The target is an antitoxin of the type II MqsA family from Pseudomonadota, possibly a single domain of the protein.

Target sequence: TRLGDAITEFNTQVNSTLVDPKYIAKVRKKLMLDQREAAEIVGGGVNAFSRYETGKTNPPLALVKLFKILDRHPDLLAEVRAA

The site spans target residues K30 to I41 and D71 to R81, where charged side chains surround nonpolar ones such as M32, P74 and L77. The binder is a nanobody, numbered sequentially rather than by an antibody scheme.

Starting design: QVQLVESGGGVVQTGDSLMLSCTVSGHISGNPVMGWFRQTPRKQREFVAAIGVSGRTTIYGNSVKGRFTVSRDNAKNMVYLRMNSLKPEDTAVYFCAVLGSVSGPPESPEAYGYWGQGTQVTVSS

The two are predicted to dock like this:
């Protein structure tokens, strides 16, 4: 139906503007973090990054923003870890 | 400022082992991602190894994988490179480096902001 099509298109647009799971994995690996270390430093449970990086769960917006900052300024990882 | 001092270089024979150390000091928060690079005259710096903040994650250049091991002792602010089965082509000045403020993969020298002065390793045939 026209309503069902609109809802589907909206959900697709929302998902396409959310973070790419491959981007999360790329930044984590660039920072030389395994998934457990990433969760310990920026938060989430033991399996959080596995779920983010397979697309099963969207990461919180705050985590995405922090990863974007760390992507641009990798030396800040040590400060985030010490906080 | 951050200071890096490499040590342990020298002249060895093909097949020998050698361990390099890198001491990190100065105004540095936490235990940064560290890399090892090497350089011969007339060549660009070659990636050797990198190690993450806790020592749990390591990566190696293809030419040294299986022969070299990077490790760290965060209590002592030291990073090590154990080099086994050395070959004449491993002859180079070896540098340690701290990941810097510029985005880039840890295999790229441009990703690193602080560098030591280097230690010479010479492998005789």
């Amino acid at each position: 139906t026209r309503l069902g099509d609109a809802i589907t298109e909206f959900n697709t647009q929302v998902n396409s503007t959310l973070v790419d799971p491959k981007y999360i994995a790329k930044v984590r690996k660039k920072l030389m973090l395994d998934q457990r270390e990433a969760a310990e430093i920026v938060g989430g449970g033991v399996n959080a990054f596995s779920r983010y990086e397979t697309g099963k769960t969207n990461p919180p917006l705050a985590l995405v923003k922090l990863f974007k900052i760390l992507d641009r300024h990798p030396d800040l990882l040590a400060e985030v870890r010490a906080a | 400022q951050v200071q890096l001092v490499e040590s342990g270089g020298g002249v060895v024979q093909t097949g020998d082992s050698l361990m390099l150390s890198c001491t990190v000091s100065g105004h540095i928060s936490g235990n940064p991602v560290m890399g090892w690079f090497r350089q011969t005259p007339r060549k660009q710096r070659e990636f050797v190894a990198a190690i993450g903040v806790s020592g749990r994650t390591t990566i190696y250049g293809n030419s040294v994988k299986g022969r070299f091991t990077v490790s760290r002792d965060n209590a002592k602010n030291m990073v090590y490179l154990r080099m086994n089965s050395l070959k004449p082509e491993d002859t180079a000045v070896y540098f340690c480096a701290v990941l810097g403020s510029v985005s880039g993969p840890p295999e790229s020298p441009e990703a690193y902001g602080y560098w030591g002065q280097g230690t010479q390793v010479t492998v005789s045939s």

All structures and effects here are model predictions, untested by experiment.

## Design 1

S to A at position 29 and N to D at position 31, both in CDR1, improve predicted binding. A29 packs against target E79, and D31 forms a salt bridge with target R81, which asparagine only grazed. Charge pairing plausibly outweighs the loss of binder V53's backbone hydrogen bond to R81. This becomes the running best.

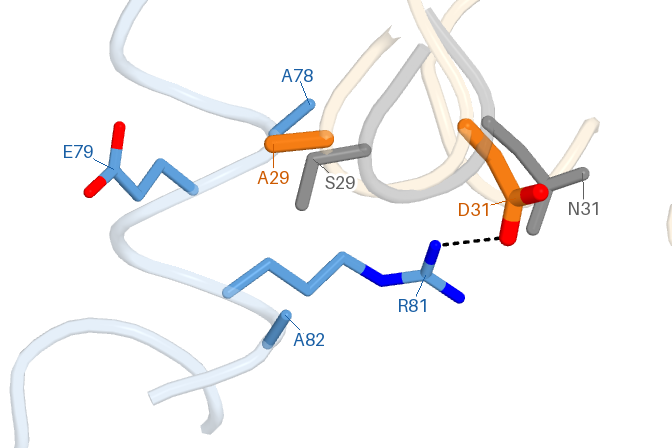
Positions 29 and 31 near target E79 and R81, with old side chains gray, new ones orange and target residues blue. Throughout, dashed lines are the polar contacts of just the one model drawn; only those that persist from model to model count as bonds in the text.

## Design 2

A to R at position 29 and L to F at position 99 (CDR3) give a better predicted binder. Both keep their packing partners, target E79 and P74 respectively, while binder S101 loses a backbone hydrogen bond to target H73. Arginine may suit the acidic surroundings, but the contacts leave the gain unexplained. Both mutations carry forward.

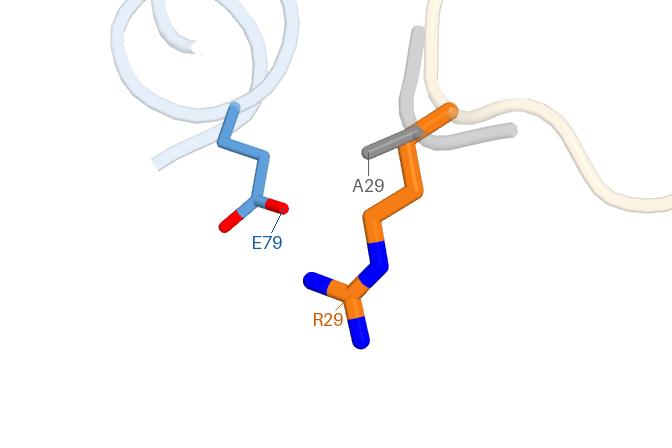
A to R at position 29, beside target E79.

## Design 3

R to Y at position 29, S to E at 54 and T to L at 58 are predicted to diminish binding sharply. In CDR2, S54 hydrogen-bonded to target E37. Glutamate reaches target R81 but sits near the acidic E37 and E40, so repulsion is a likely cost.

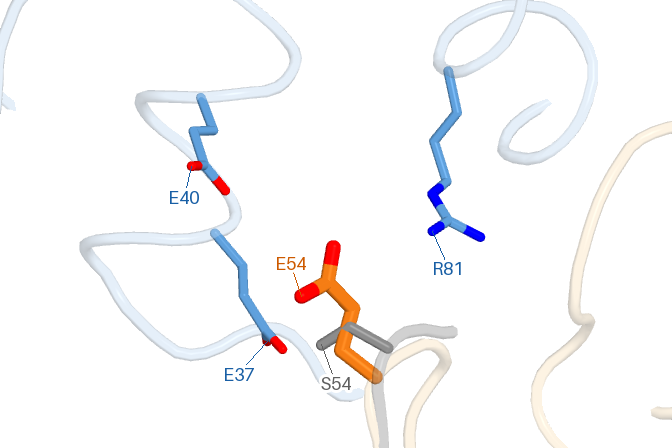
S to E at position 54, with target E37, E40 and R81.

## Design 4

A to Y at position 50, I to V at 59 and G to Y at 100 are computed to be highly unfavorable. No reliable binding mode emerges. A50 and I59 lay against target M32, and G100 bonded backbone to backbone with target D75; these close approaches may leave no room for tyrosine.

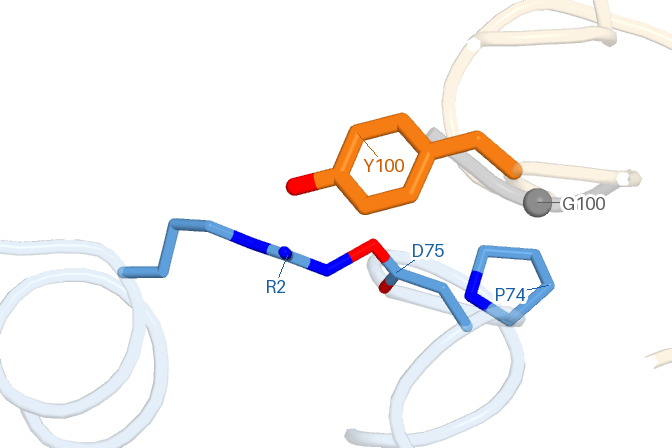
G to Y at position 100, overlaid on the earlier pose near target P74 and D75.

## Design 5

With V to R at position 53, T to V at 57 and S to Y at 103, predicted binding is greatly reduced. R53 pairs with target E37 but gives up target L77 and brings positive charge near target R81, whose bridge to binder D31 disappears. Y103 still packs, but loses serine's hydrogen bonds to target K30 and D71.

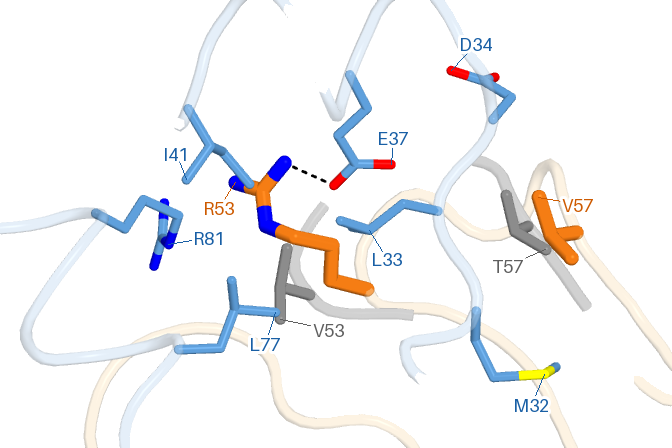
V to R at position 53 and T to V at 57, with target M32, E37, L77 and R81.

## Design 6

For S to G at position 101 and V to P at 102, the predicted effect is negative. Neither position made much contact, yet binder G100 and S103 lose hydrogen bonds to target D75 and K30. The mutations may reshape CDR3.

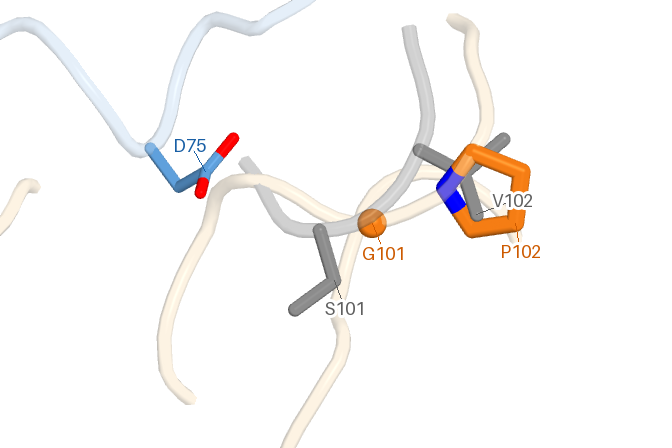
S to G at position 101 and V to P at 102, near target D75.

## Design 7

V to S at position 53 and P to A at 105 make a poorer predicted binder. Small, polar serine loses valine's packing on target L77 and R81, and binder D31's salt bridge goes too. P105 only brushed target K30, making position 53 the likelier cause.

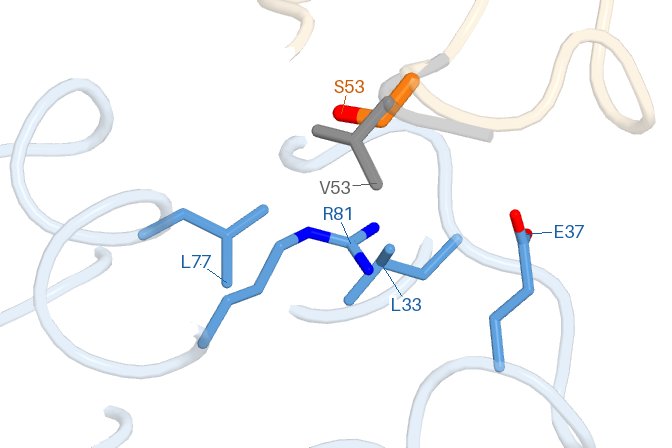
V to S at position 53, with target L77 and R81.

## Design 8

D to Q at position 31 and S to K at 103 reduce predicted binding. Neutral glutamine cannot keep the salt bridge to target R81. Lysine loses serine's hold on target K30, D71 and R72, perhaps being too long and too positive for this spot.

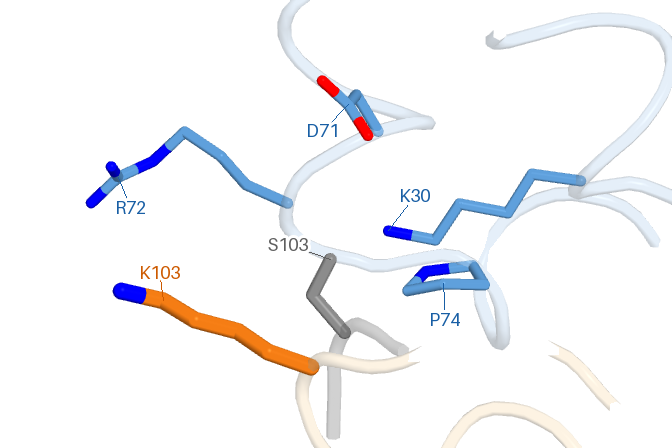
S to K at position 103, with target K30, D71 and R72.

## Design 9

G to Y at position 52 and S to T at 54 have a strongly negative predicted effect. The complex cannot be modelled with confidence. G52 lay at the edge of target M32, where a ring might crowd the interface, and threonine might disturb position 54's bond to target E37.

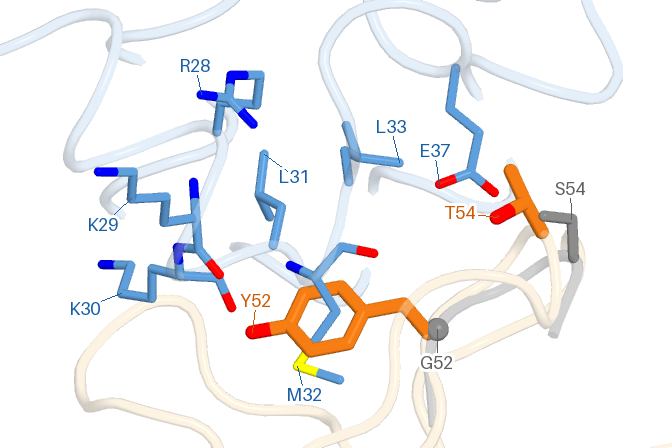
G to Y at position 52 and S to T at 54, overlaid on the earlier pose near target M32 and E37.

## Design 10

R to Y at position 29, V to Y at 33 and V to D at 53 yield a far poorer predicted binder. Y29 loses target E79, while Y33 still packs on target M32. D53 bridges to target R81 as binder D31's bridge vanishes, and trades packing on target L77 for probable repulsion from target E37.

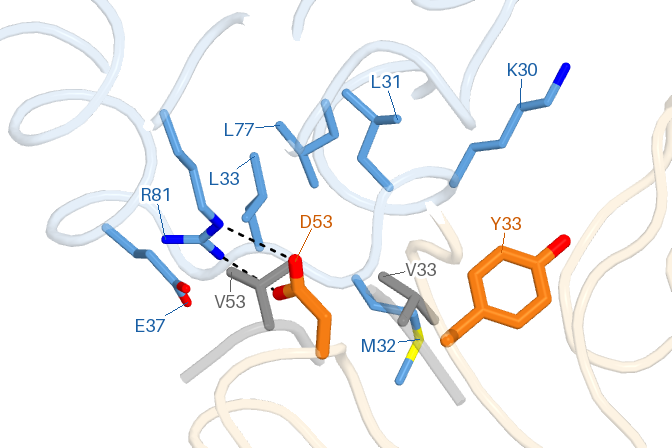
V to Y at position 33 and V to D at 53, with target M32, E37, L77 and R81.

## Design 11

Predicted binding falls steeply with R to I at position 29 and P to M at 106. Isoleucine packs on target E79 but offers no complementary charge. Methionine keeps target M32 and loses K30, while binder G100 and S103 shed hydrogen bonds, suggesting that proline helps position CDR3.

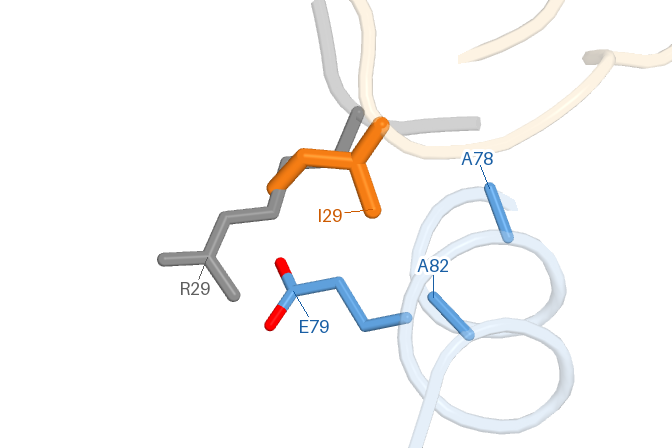
R to I at position 29, with target A78, E79 and A82.

## Design 12

S to R at position 54 and S to G at 103 are computed to be unfavorable. R54 exchanges the hydrogen bond to target E37 for a salt bridge with target E40. G103 holds target K30 through its backbone but loses D71 and R72, and binder V53 leaves target L77. The new charge pair apparently cannot compensate.

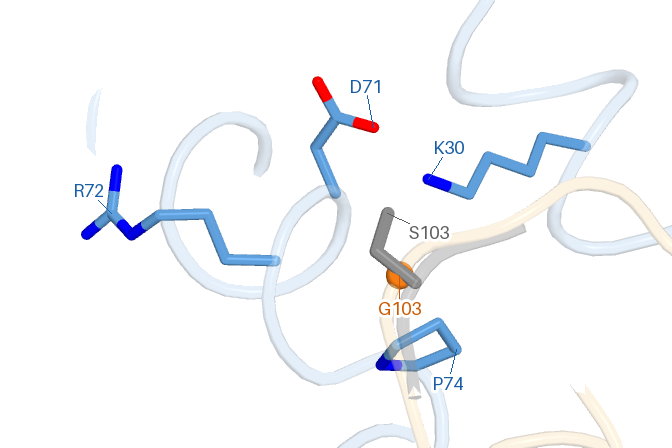
S to G at position 103, with target K30, D71 and R72.

## Design 13

A to I at position 50, R to E at 56 and I to V at 59 are predicted to diminish binding greatly. No dependable pose remains. R56 bridged to target D34 and lay against E37, so glutamate would likely be repelled. The other mutations alter side chains that pack on target M32.

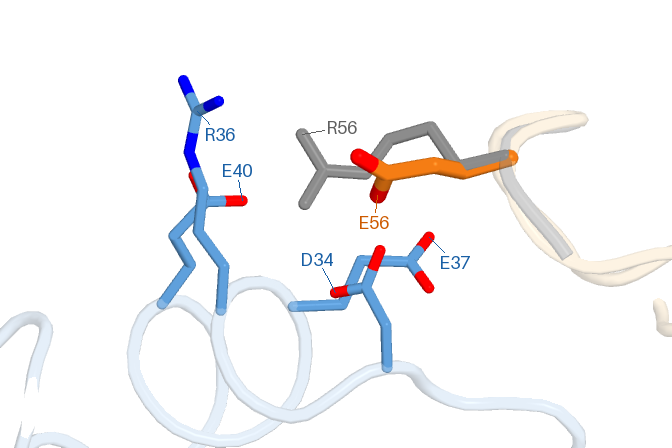
R to E at position 56, overlaid on the earlier pose near target D34, R36 and E37.

## Design 14

R to T at position 56, T to L at 58 and G to T at 100 strongly reduce predicted binding. T56 hydrogen-bonds to target E37 but forfeits the bridge to D34, and position 58 remains peripheral. T100 loses the backbone bond to target D75, and binder S103 loses its hydrogen bonds, perhaps because branching displaces the loop.

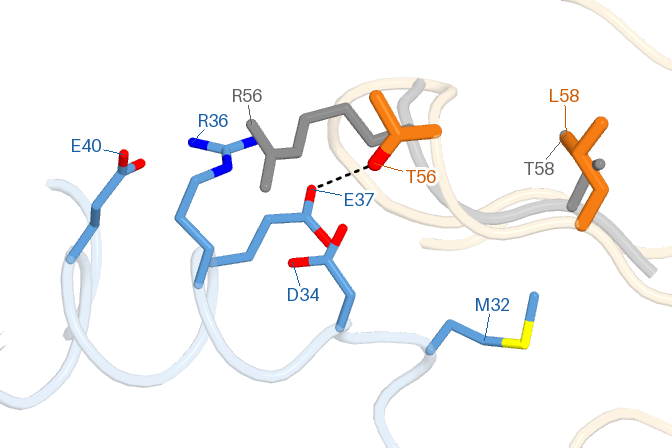
R to T at position 56 and T to L at 58, with target M32, D34 and E37.

## Design 15

I to S at position 28, V to I at 33 and V to P at 102 are predicted to boost binding. Position 33 shifts its nonpolar packing from target M32 to L31. Positions 28 and 102 make no stable contact, but binder S101 and S103 gain packing on target D75 and P74. Proline also appeared in design 6, so its value may depend on context. This is the new running best.

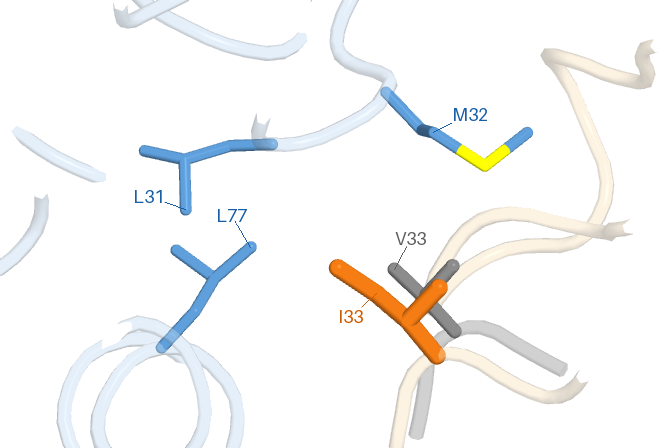
V to I at position 33, with target L31, M32 and L77.

## Design 16

For G to K at position 30, G to K at 52 and T to V at 57, the predicted effect is strongly negative. The binder finds no convincing placement. Lysines may not fit where glycines skirted target A78 and M32, and valine lacks the hydroxyl with which T57 can bond to M32's backbone.

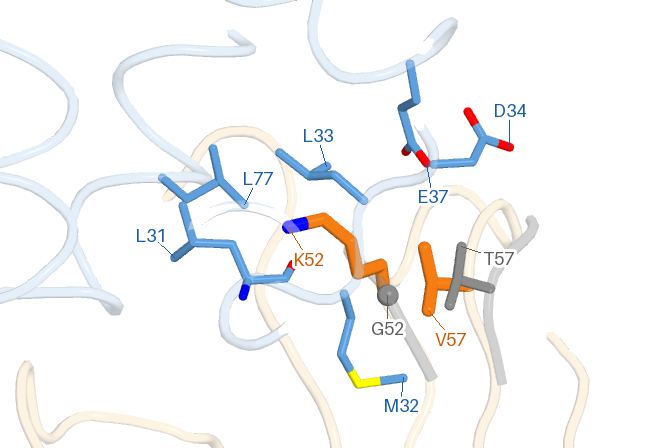
G to K at position 52 and T to V at 57, overlaid on the earlier pose near target M32 and D34.

## Design 17

P to G at position 32, S to T at 103 and P to V at 106 make a much poorer predicted binder. Despite keeping a hydroxyl, T103 loses serine's contacts with target K30, D71, R72 and P74. V106 also loses K30, and binder D31 releases target R81. Removing the prolines may loosen both loops.

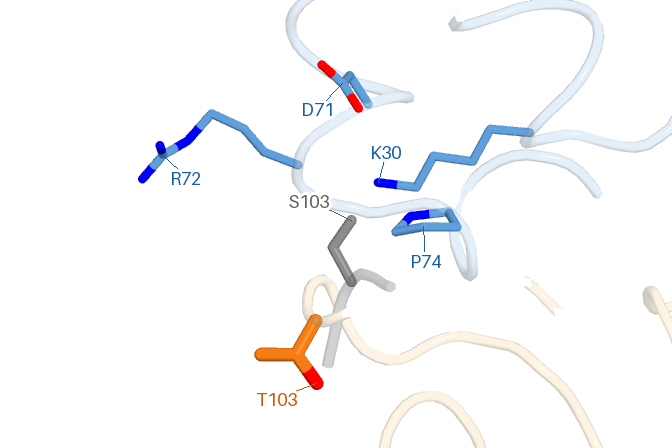
S to T at position 103, with target K30, D71, R72 and P74.

## Design 18

R to L at position 29 and F to L at 99 are computed to be very unfavorable. In the running best, R29 forms salt bridges with target D75 and E79, whereas leucine only skims E79. L99 still packs on target P74, so lost charge pairing is the likelier cause, though binder G100 and S101 also lose their hold on D75.

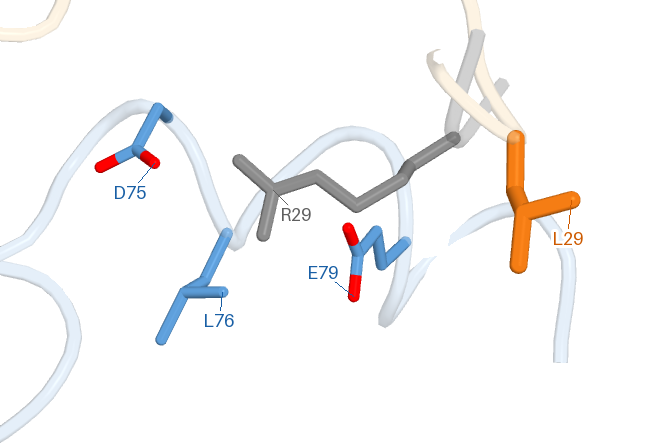
R to L at position 29, with target D75, L76 and E79.

## What the target wants

Design 15 is the best overall, a far better predicted binder than the start. It carries S28, R29, D31, I33, F99 and P102.

Final sequence: QVQLVESGGGVVQTGDSLMLSCTVSGHSRGDPIMGWFRQTPRKQREFVAAIGVSGRTTIYGNSVKGRFTVSRDNAKNMVYLRMNSLKPEDTAVYFCAVFGSPSGPPESPEAYGYWGQGTQVTVSS

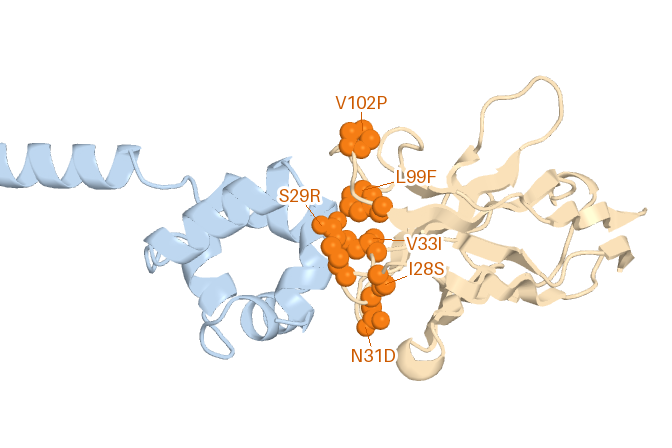
The final complex, with target pale blue, binder pale orange and side chains that differ from the start as orange spheres.

Because mutations came in groups, each position's role is inferred. The predictions favor matched charges: binder R29 against target D75 and E79, binder D31 against target R81, and binder R56 against target D34 and E37. They favor nonpolar packing from binder I33 on target L31, A50 and I59 on M32, V53 on L77, and F99 on P74. Small hydroxyl side chains suit binder positions 54, 57 and 103, bonding to target E37, the M32 backbone, and K30 and the D71 backbone, respectively. Binder G100 sets its backbone against target D75, and P106 rests on target K30 and M32.

The predictions argue against bulk at binder positions 50, 52 and 100, acids at 54 or 56, polar or charged residues at 53, hydrophobic replacements for R29, and replacing S103 or P106.